Side-chain swaps in an antibody against ThiS

The starting design was an antibody Fv modelled against the bacterial sulfur carrier protein ThiS. Every structure here was computed, and each verdict on binding reflects how a model judged the interface, with nothing measured. Residues are numbered sequentially along each chain.

Target: MQIVVNAEQLQLEKEMTLEAFIREKGINPLTIAIEYNYTIVKKEVWSTITLCEGDNLEIVTFVGGGK

Starting design: VH: QVQLPESGPRLVKPSETLSLTCSVSGESIESTLAIWTWIRQHPGKGLEWIGNINIIEQTYYSPSLKTRLTISIDTSKNQFYLRLNSATAADTAVYYCARLLVGKDRYVAVLQGMDVWGQGTTVTVSS VL: DIVMTQSPLSLPVTPGEPASISCRSSQSLLDSKGRNYLDWYLQKPGQSPQLLIYLASNRASGVPDRFSGSGSGTYFTLKISRVEAEDVGVYYCMQSYEYPYTFGQGTKVEIK

Computed backbone of the complex, before any changes:
């Protein structure tokens, strides 16, 4: 299935939760905020969100300042 | 329209804790990608950044204040807070809250300035 | 900490004439993607500060096009092409390149 992550299409080979997706990508969950289908979703609910065909993710990294 | 009224006691005694609330109206902190900021201005002086907090609750504090300073957020009340322990007369200032707007560039937050400010609240630390 | 130095600190102006304010940082504000983390704010008498320019050169929403920002690295300029009476107040540059965020001392703009 295909989803959109930061304006780029990504092919997923299996169904997975948002939490599992972030873990599989090796992204530190303590450094990011996520918009799932244009809505900010807190880390506490990522395990309850199953990624579906055509879903849109925006992942924004906070890095302790502008640099 | 987004507004950021500051509230709290206007007079604080030396050694006590200065506590302020910024109430966010016109948008939800929980649904807004922004950095929530405290700025102060001493009488007749310029602006001083004192700290901020983002939606994932990372906090950053001015080094001169960090041992006394706590900034926190309560998304259910749509508010964020300033707590400055052990107040002295040097903490007398106008305190502003501000929204630091965050844009996106691919994977990274891009800071787009403090585009919304509260009206400011004067806090006097005096016996 | 990054020190921000403004010049001049006081700027008397005649309405209708151009004005220019400079801001110098003790370290470069340019990131690896070519963005300069330098903002300009105006504090009109008795008011809260308002954003004029972000990322060195972008006008904030609702800011008249007579305001422009330029510069890169360690030297930045705010220009007002034709000063109006409503432009009086104190102008501040601020860096958000690294913590702690720091402001310049302010430039007081007032009518001659």
């Amino acid at each position: 299935m295909q989803i959109v992550v930061n304006a780029e299409q990504l092919q997923l080979e299996k169904e997975m939760t948002l939490e599992a997706f972030i873990r599989e990508k090796g992204i530190n969950p303590l450094t990011i905020a996520i918009e799932y289908n244009y809505t900010i979703v807190k880390k506490e609910v990522w395990s309850t969100i199953t990624l579906c065909e055509g879903d849109n993710l925006e992942i924004v990294t906070f890095v302790g300042g502008g640099k | 329209q987004v507004q950021l009224p500051e509230s709290g006691p206007r007079l604080v005694k030396p050694s006590e804790t200065l506590s302020l609330t910024c109430s966010v109206s016109g948008e939800s902190i929980e649904s807004t990608l922004a950095i929530w900021t405290w700025i102060r201005q001493h009488p007749g002086k310029g602006l001083e950044w004192i700290g901020n907090i983002n939606i994932i609750e990372q906090t950053y504090y001015s080094p001169s204040l960090k041992t006394r300073l706590t900034i926190s957020i309560d998304t259910s009340k749509n508010q964020f807070y300033l707590r400055l322990n052990s107040a002295t007369a040097a903490d007398t200032a106008v305190y502003y809250c501000a929204r630091l707007l965050v844009g996106k560039d691919r994977y990274v937050a891009v800071l787009q300035g403090m585009d919304v400010w509260g009206q400011g609240t004067t806090v006097t630390v005096s016996s | 900490d990054i020190v921000m130095t403004q010049s001049p600190l006081s700027l008397p102006v005649t309405p209708g004439e151009p004005a220019s304010i400079s801001c110098r940082s003790s370290q470069s504000l340019l990131d690896s993607k070519g963005r300069n983390y330098l903002d300009w704010y105006l504090q009109k008498p008795g008011q809260s500060p308002q954003l004029l320019i972000y990322l060195a050169s972008n006008r904030a929403s609702g800011v008249p096009d007579r305001f422009s920002g330029s510069g890169s690295g360690t030297y930045f300029t705010l220009k007002i092409s034709r000063v109006e009476a409503e432009d009086v107040g104190v102008y501040y540059c601020m860096q958000s390149y690294e913590y702690p965020y720091t402001f310049g001392q302010g430039t007081k703009v007032e009518i001659k």

Heavy-chain L33, I35 and N54 gathered around target F62, while heavy-chain CDR-H3 made backbone hydrogen bonds with target T61. The light chain held the target's tail, G64 to K67. Each variant was built on and compared with the reference, the best design up to that point.

Heavy-chain V108K replaced a valine that only grazed target V60 and T61. The swap was predicted to be very helpful, and the variant became the reference. The lysine hydrogen-bonded to the backbone of target G66. Glycines leave their backbone exposed, which probably suited a long, flexible donor.

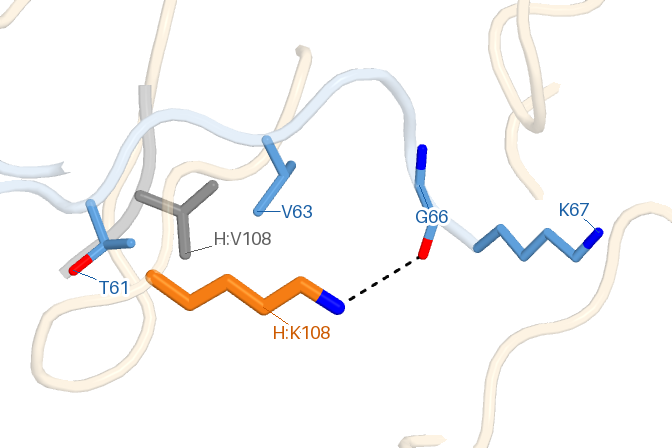
Heavy-chain V108K near target T61, V63, G66 and K67, with the old side chain gray, the new one orange and target residues blue. The close-ups each come from a single predicted structure, whose polar contacts are dashed; the text follows the consensus of the predictions, so the two can differ.

Heavy-chain I55K changed an isoleucine resting on target F62. This was predicted to be very harmful. The model could not place the variant reliably, so its contacts are unknown, but a charge may have been unwelcome beside that aromatic ring.

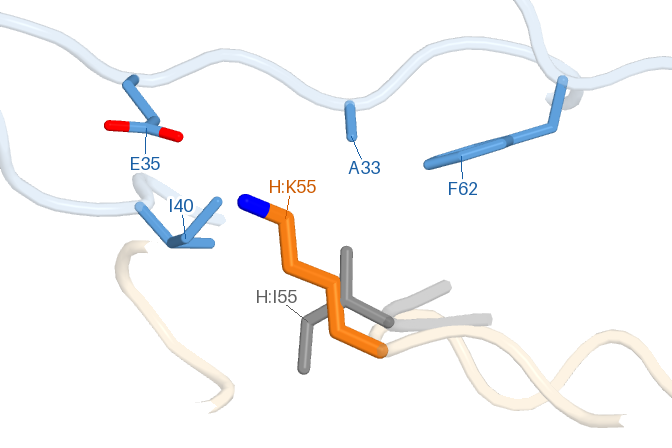
Heavy-chain I55K laid onto the earlier pose, with target A33, E35, I40 and F62.

Heavy-chain T32I and I35R came with light-chain Y101K. T32 had touched target A33, E35 and V60 and hydrogen-bonded to E35, I35 had met target F62, and Y101 had bonded to the target's G64 backbone. The combination was predicted to be harmful. The E35 and G64 bonds vanished, and the arginine lay against F62, which heavy-chain N54 and I56 left. Lost bonds or charge beside the ring could be responsible.

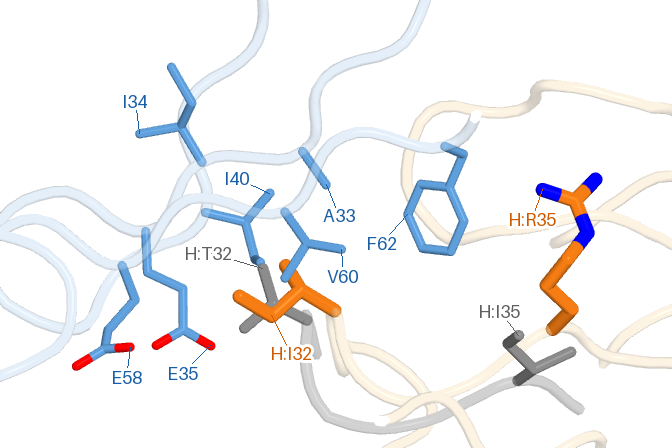
Heavy-chain T32I and I35R with target A33, E35, V60 and F62.

Heavy-chain A109V joined light-chain R35N and Y37W. A109 had paired with the backbone of target T61 and touched F62, R35 had no stable contact, and Y37 lay on target G66. Together they were predicted to be harmful. The tryptophan covered target G65 and G66, but the valine lost the T61 pairing, suggesting that CDR-H3 sat less well.

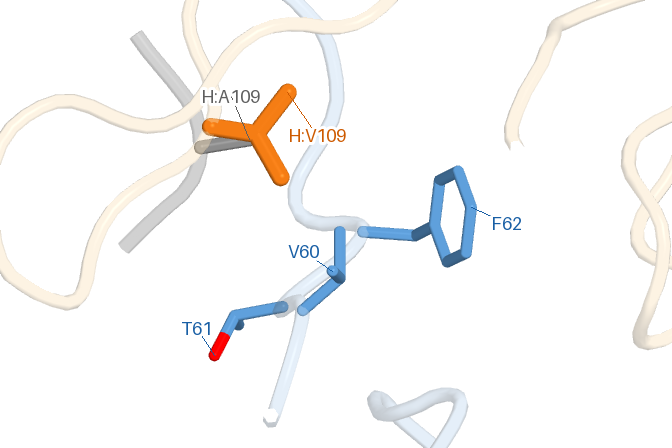
Heavy-chain A109V with target V60, T61 and F62.

Light-chain Y101L removed the tyrosine bonded to the target's G64 backbone. It was predicted to be harmless, with no gain, so the reference stayed. The leucine made no lasting contact, but heavy-chain Y60 took up a bond to G64, perhaps compensating.

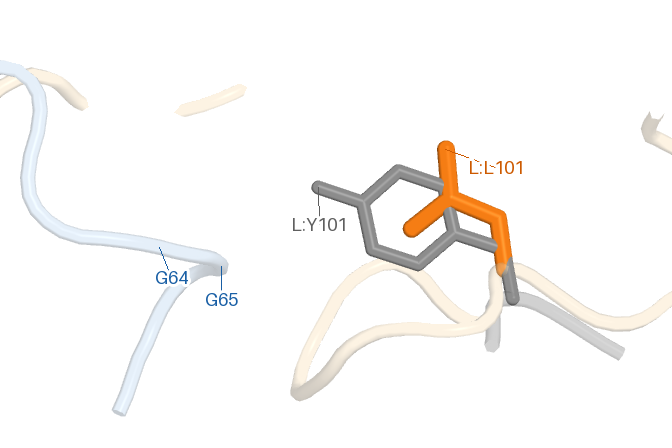
Light-chain Y101L with target G64 and G65.

Light-chain Y37W, now alone, enlarged the ring lying on target G66. The prediction was that it was harmful. Tryptophan again reached target G65, while heavy-chain Y60, R106 and Y107 lost contacts with target G64, N6 and I59, respectively. In this setting, the extra bulk may have disturbed the heavy chain's fit.

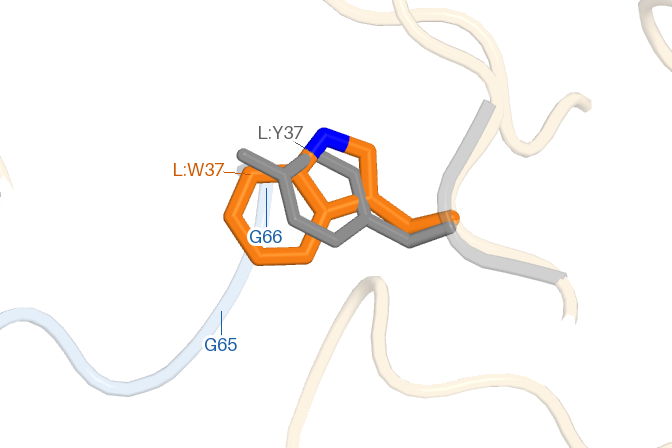
Light-chain Y37W with target G65 and G66, the old binder laid onto the new pose.

Heavy-chain S31T, A109V and L111P altered a serine brushing target E35 and I40, the alanine paired with target T61, and a leucine on target G65. The set was predicted to be harmless but no better, and was not kept. The valine retained the pairing and added target V60, the proline stayed on G65, and the threonine met target T39. Heavy-chain K104 lost its salt bridge to target E58, possibly cancelling the gains.

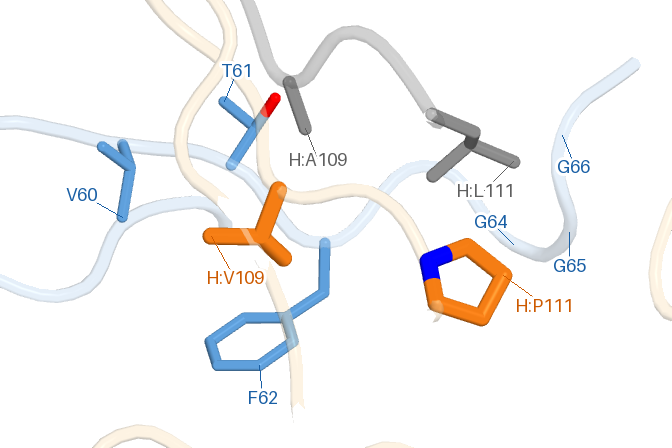
Heavy-chain A109V and L111P with target V60, T61, F62 and G65.

Heavy-chain Q112L and light-chain E98D changed a glutamine with no persistent target contact and a glutamate salt-bridged to target K67. The pair was predicted to be helpful and entered the reference. The aspartate kept the bridge and also packed against K67, while heavy-chain Y60 gained contacts with target V63 and G64. A shorter acid may have drawn the tail closer, although the leucine, still out of contact, could have acted indirectly.

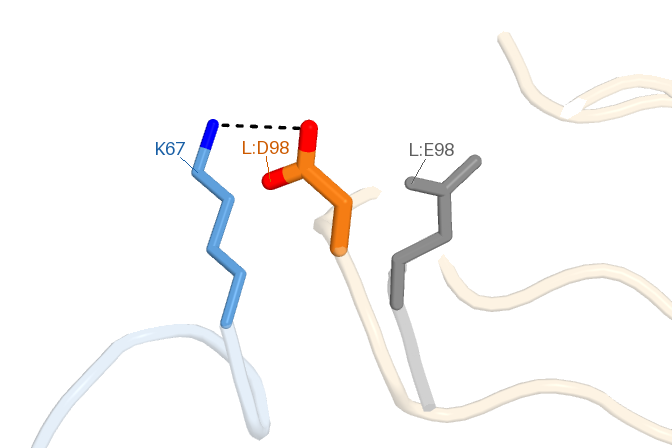
Light-chain E98D with target K67.

Heavy-chain A109V and L111P were then combined with light-chain Y37W, at positions touching target T61 and F62, G65, and G66, respectively. This variant was predicted to be helpful and became the reference. The valine packed on target V60 and F62 and paired with the backbones of both T61 and V63, extending the strand-like contact. Proline and tryptophan spread over the target's glycines, though heavy-chain T32 lost its bonds to target E35. None of these swaps had been part of a gain before, so they probably depended on one another or on the updated reference.

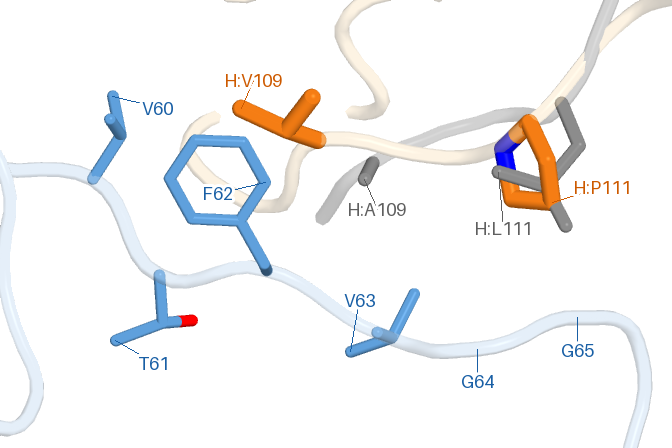
Heavy-chain A109V and L111P with target V60 through G65, the old binder laid onto the new pose.

Heavy-chain N54V replaced an asparagine touching target F62. It was predicted to be strongly harmful. Valine still touched the ring, but heavy-chain T75 lost its bond to target K42, and Y107 its bond to target N6. The local contacts do not explain so large an effect; asparagine may have supported the loop's shape.

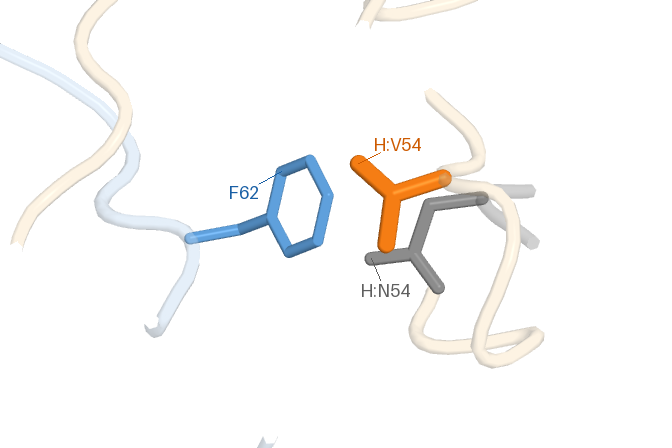
Heavy-chain N54V with target F62.

Light-chain Y99L trimmed a tyrosine lying on target G64. Predicted to be helpful, it was carried into the reference. Leucine kept that contact, heavy-chain Y60 also packed on G64, and light-chain S96 gained a backbone bond with target G66. The smaller side chain probably let the tail settle.

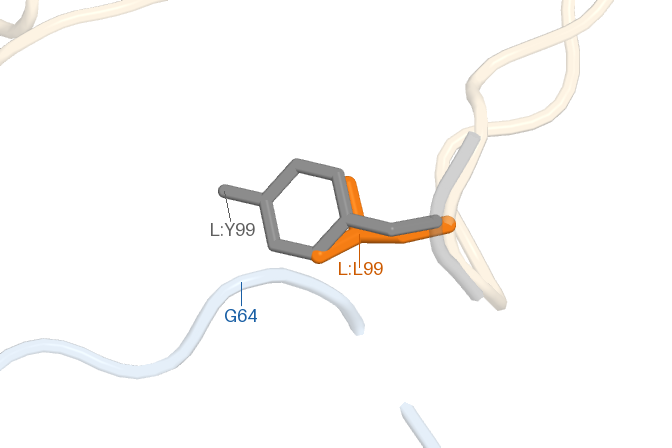
Light-chain Y99L with target G64.

Heavy-chain N54W put a large ring in place of the asparagine beside target F62. This swap was predicted to be harmful. Tryptophan reached target A33, V60, T61 and F62, but heavy-chain L33, I55 and I56 all lost F62. As with valine, a nonpolar replacement seemed to upset the surrounding fit.

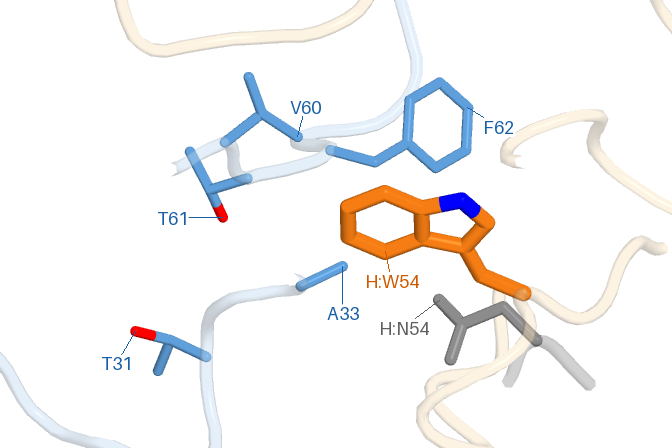
Heavy-chain N54W with target A33, V60, T61 and F62.

Heavy-chain L33F enlarged a leucine touching target I40 and F62. The change was predicted to be harmful. Phenylalanine added target A33, E35 and V60, yet heavy-chain Y107 came away from target N6 and E58. Broader contact in one place may have strained the fit elsewhere.

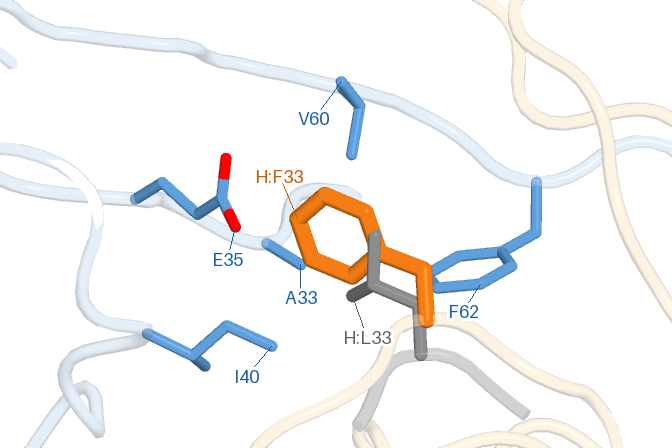
Heavy-chain L33F with target A33, E35, I40, V60 and F62.

Heavy-chain E30D, S31T and Y107S came together. E30 had skimmed target I40 and K42, and S31 just I40. Y107 had packed on target N6, E58 and V60 and bonded to the N6 and T61 backbones. The variant was predicted to be harmful. D30 and T31 remained peripheral, and serine kept only the T61 pairing. That was the visible loss, but it cannot be assigned the blame alone.

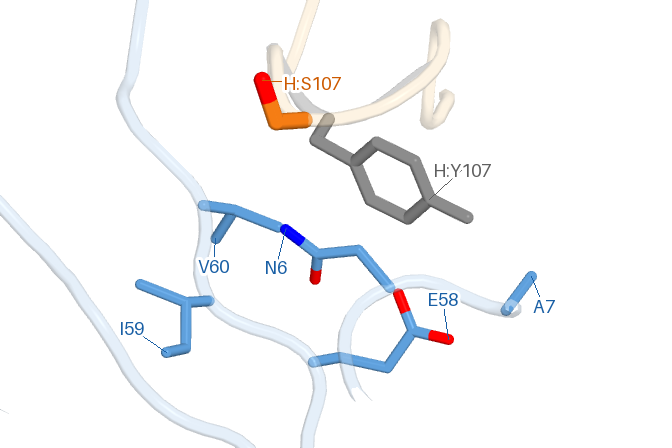
Heavy-chain Y107S with target N6, E58 and V60.

Heavy-chain Y107F accompanied two reversions, heavy-chain V109A and light-chain W37Y. The tyrosine had bonded to target N6, the valine had paired with target T61 and V63, and the tryptophan had covered target G66. These were predicted to be very harmful together. Phenylalanine moved to target I27 and I59, alanine lost the V63 pairing, and heavy-chain L33 and I55 left target F62. The shorter backbone pairing and looser cluster plausibly both contributed.

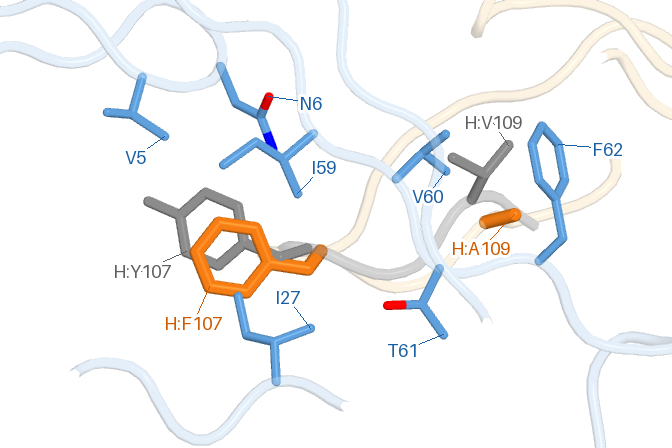
Heavy-chain Y107F and V109A with target N6, I27, I59, T61 and F62, the old binder laid onto the new pose.

Heavy-chain S31E, L33G and Y107F changed the serine near target I40, the leucine on target I40 and F62, and the tyrosine bonded to target N6. The result was predicted to be severely harmful. Glutamate found no regular partner, glycine hardly reached F62, and phenylalanine touched N6 without the bond. Stripping away the leucine's packing is a plausible cause, though it was not isolated.

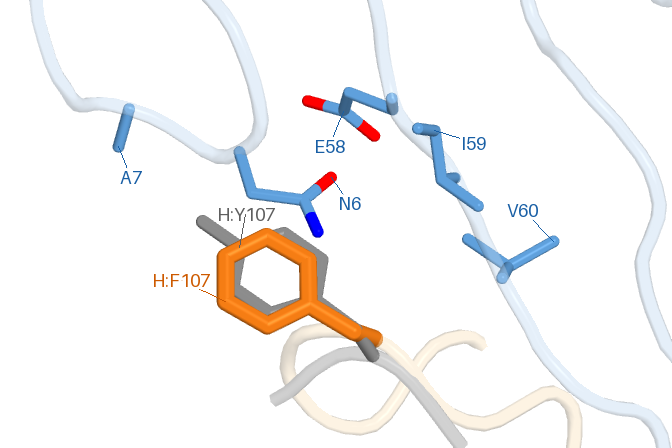
Heavy-chain Y107F with target N6, E58 and V60.

Heavy-chain Y107D by itself removed the ring lying on target N6, E58 and V60. It was predicted to be harmless, leaving the reference in place. Like serine, aspartate kept only the backbone pairing with target T61. The ring therefore seemed dispensable, which cautions against blaming this position for the combined variants.

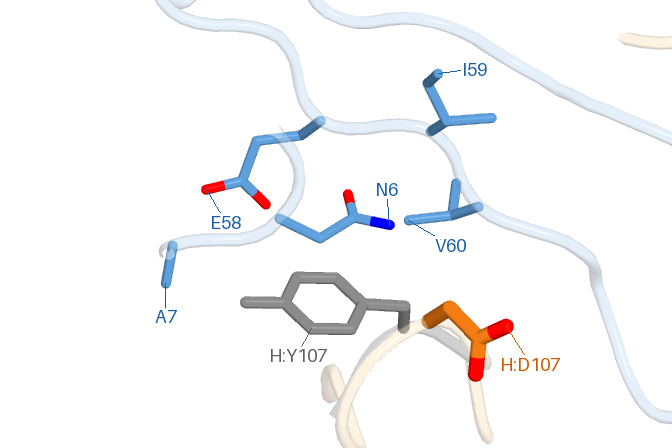
Heavy-chain Y107D with target N6, E58 and V60.

Heavy-chain I56Y replaced an isoleucine nestled against target T31, I32, A33 and F62. A very harmful effect was predicted. The pose shifted, with tyrosine lying on target A33, E35, I40 and V60 and hydrogen-bonding to E35, while heavy-chain L33 and I55 lost F62. The ring was probably too large for the original niche.

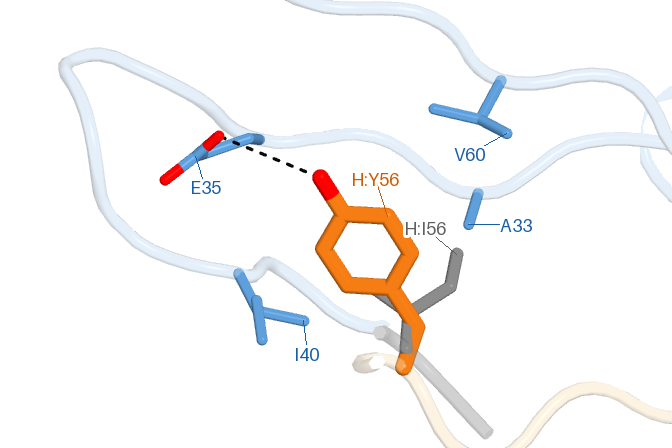
Heavy-chain I56Y with target A33, E35, I40 and V60, the old binder laid onto the new pose.

The best design overall carried heavy-chain V108K, A109V, L111P and Q112L with light-chain Y37W, E98D and Y99L. It was predicted to bind far better than the start, with a confidently modelled interface.

Final design: VH: QVQLPESGPRLVKPSETLSLTCSVSGESIESTLAIWTWIRQHPGKGLEWIGNINIIEQTYYSPSLKTRLTISIDTSKNQFYLRLNSATAADTAVYYCARLLVGKDRYKVVPLGMDVWGQGTTVTVSS VL: DIVMTQSPLSLPVTPGEPASISCRSSQSLLDSKGRNWLDWYLQKPGQSPQLLIYLASNRASGVPDRFSGSGSGTYFTLKISRVEAEDVGVYYCMQSYDLPYTFGQGTKVEIK

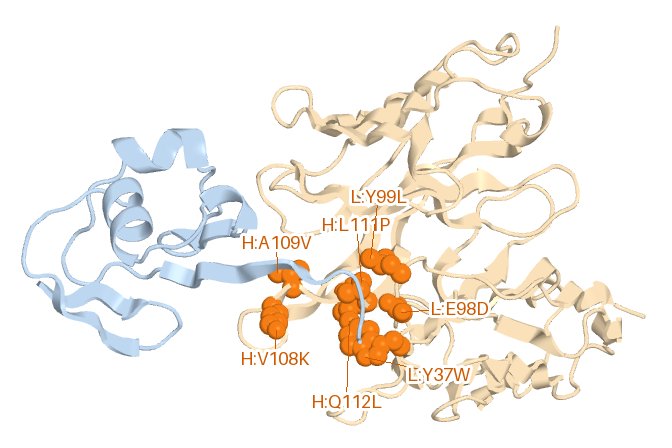
The final complex, with the target pale blue, the binder pale orange and changed side chains as orange spheres.

Against this target, the predictions favored a snug, mostly aliphatic cluster around target F62, made of heavy-chain L33, I35, I55 and I56 with asparagine at 54. They favored backbone pairing from CDR-H3 to target T61 and V63, with heavy-chain V109 and P111 and light-chain W37 adopted as a set. Lysine at heavy-chain 108 gave the clearest single gain, although it ended up packing on target V63 without its earlier G66 bond. The target's tail suited backbone bonds from light-chain S96 and Y97, leucine at light-chain 99, and an acid at light-chain 98 facing K67. The predictions disfavored charge or larger rings around F62, even where a bigger side chain touched more of the target.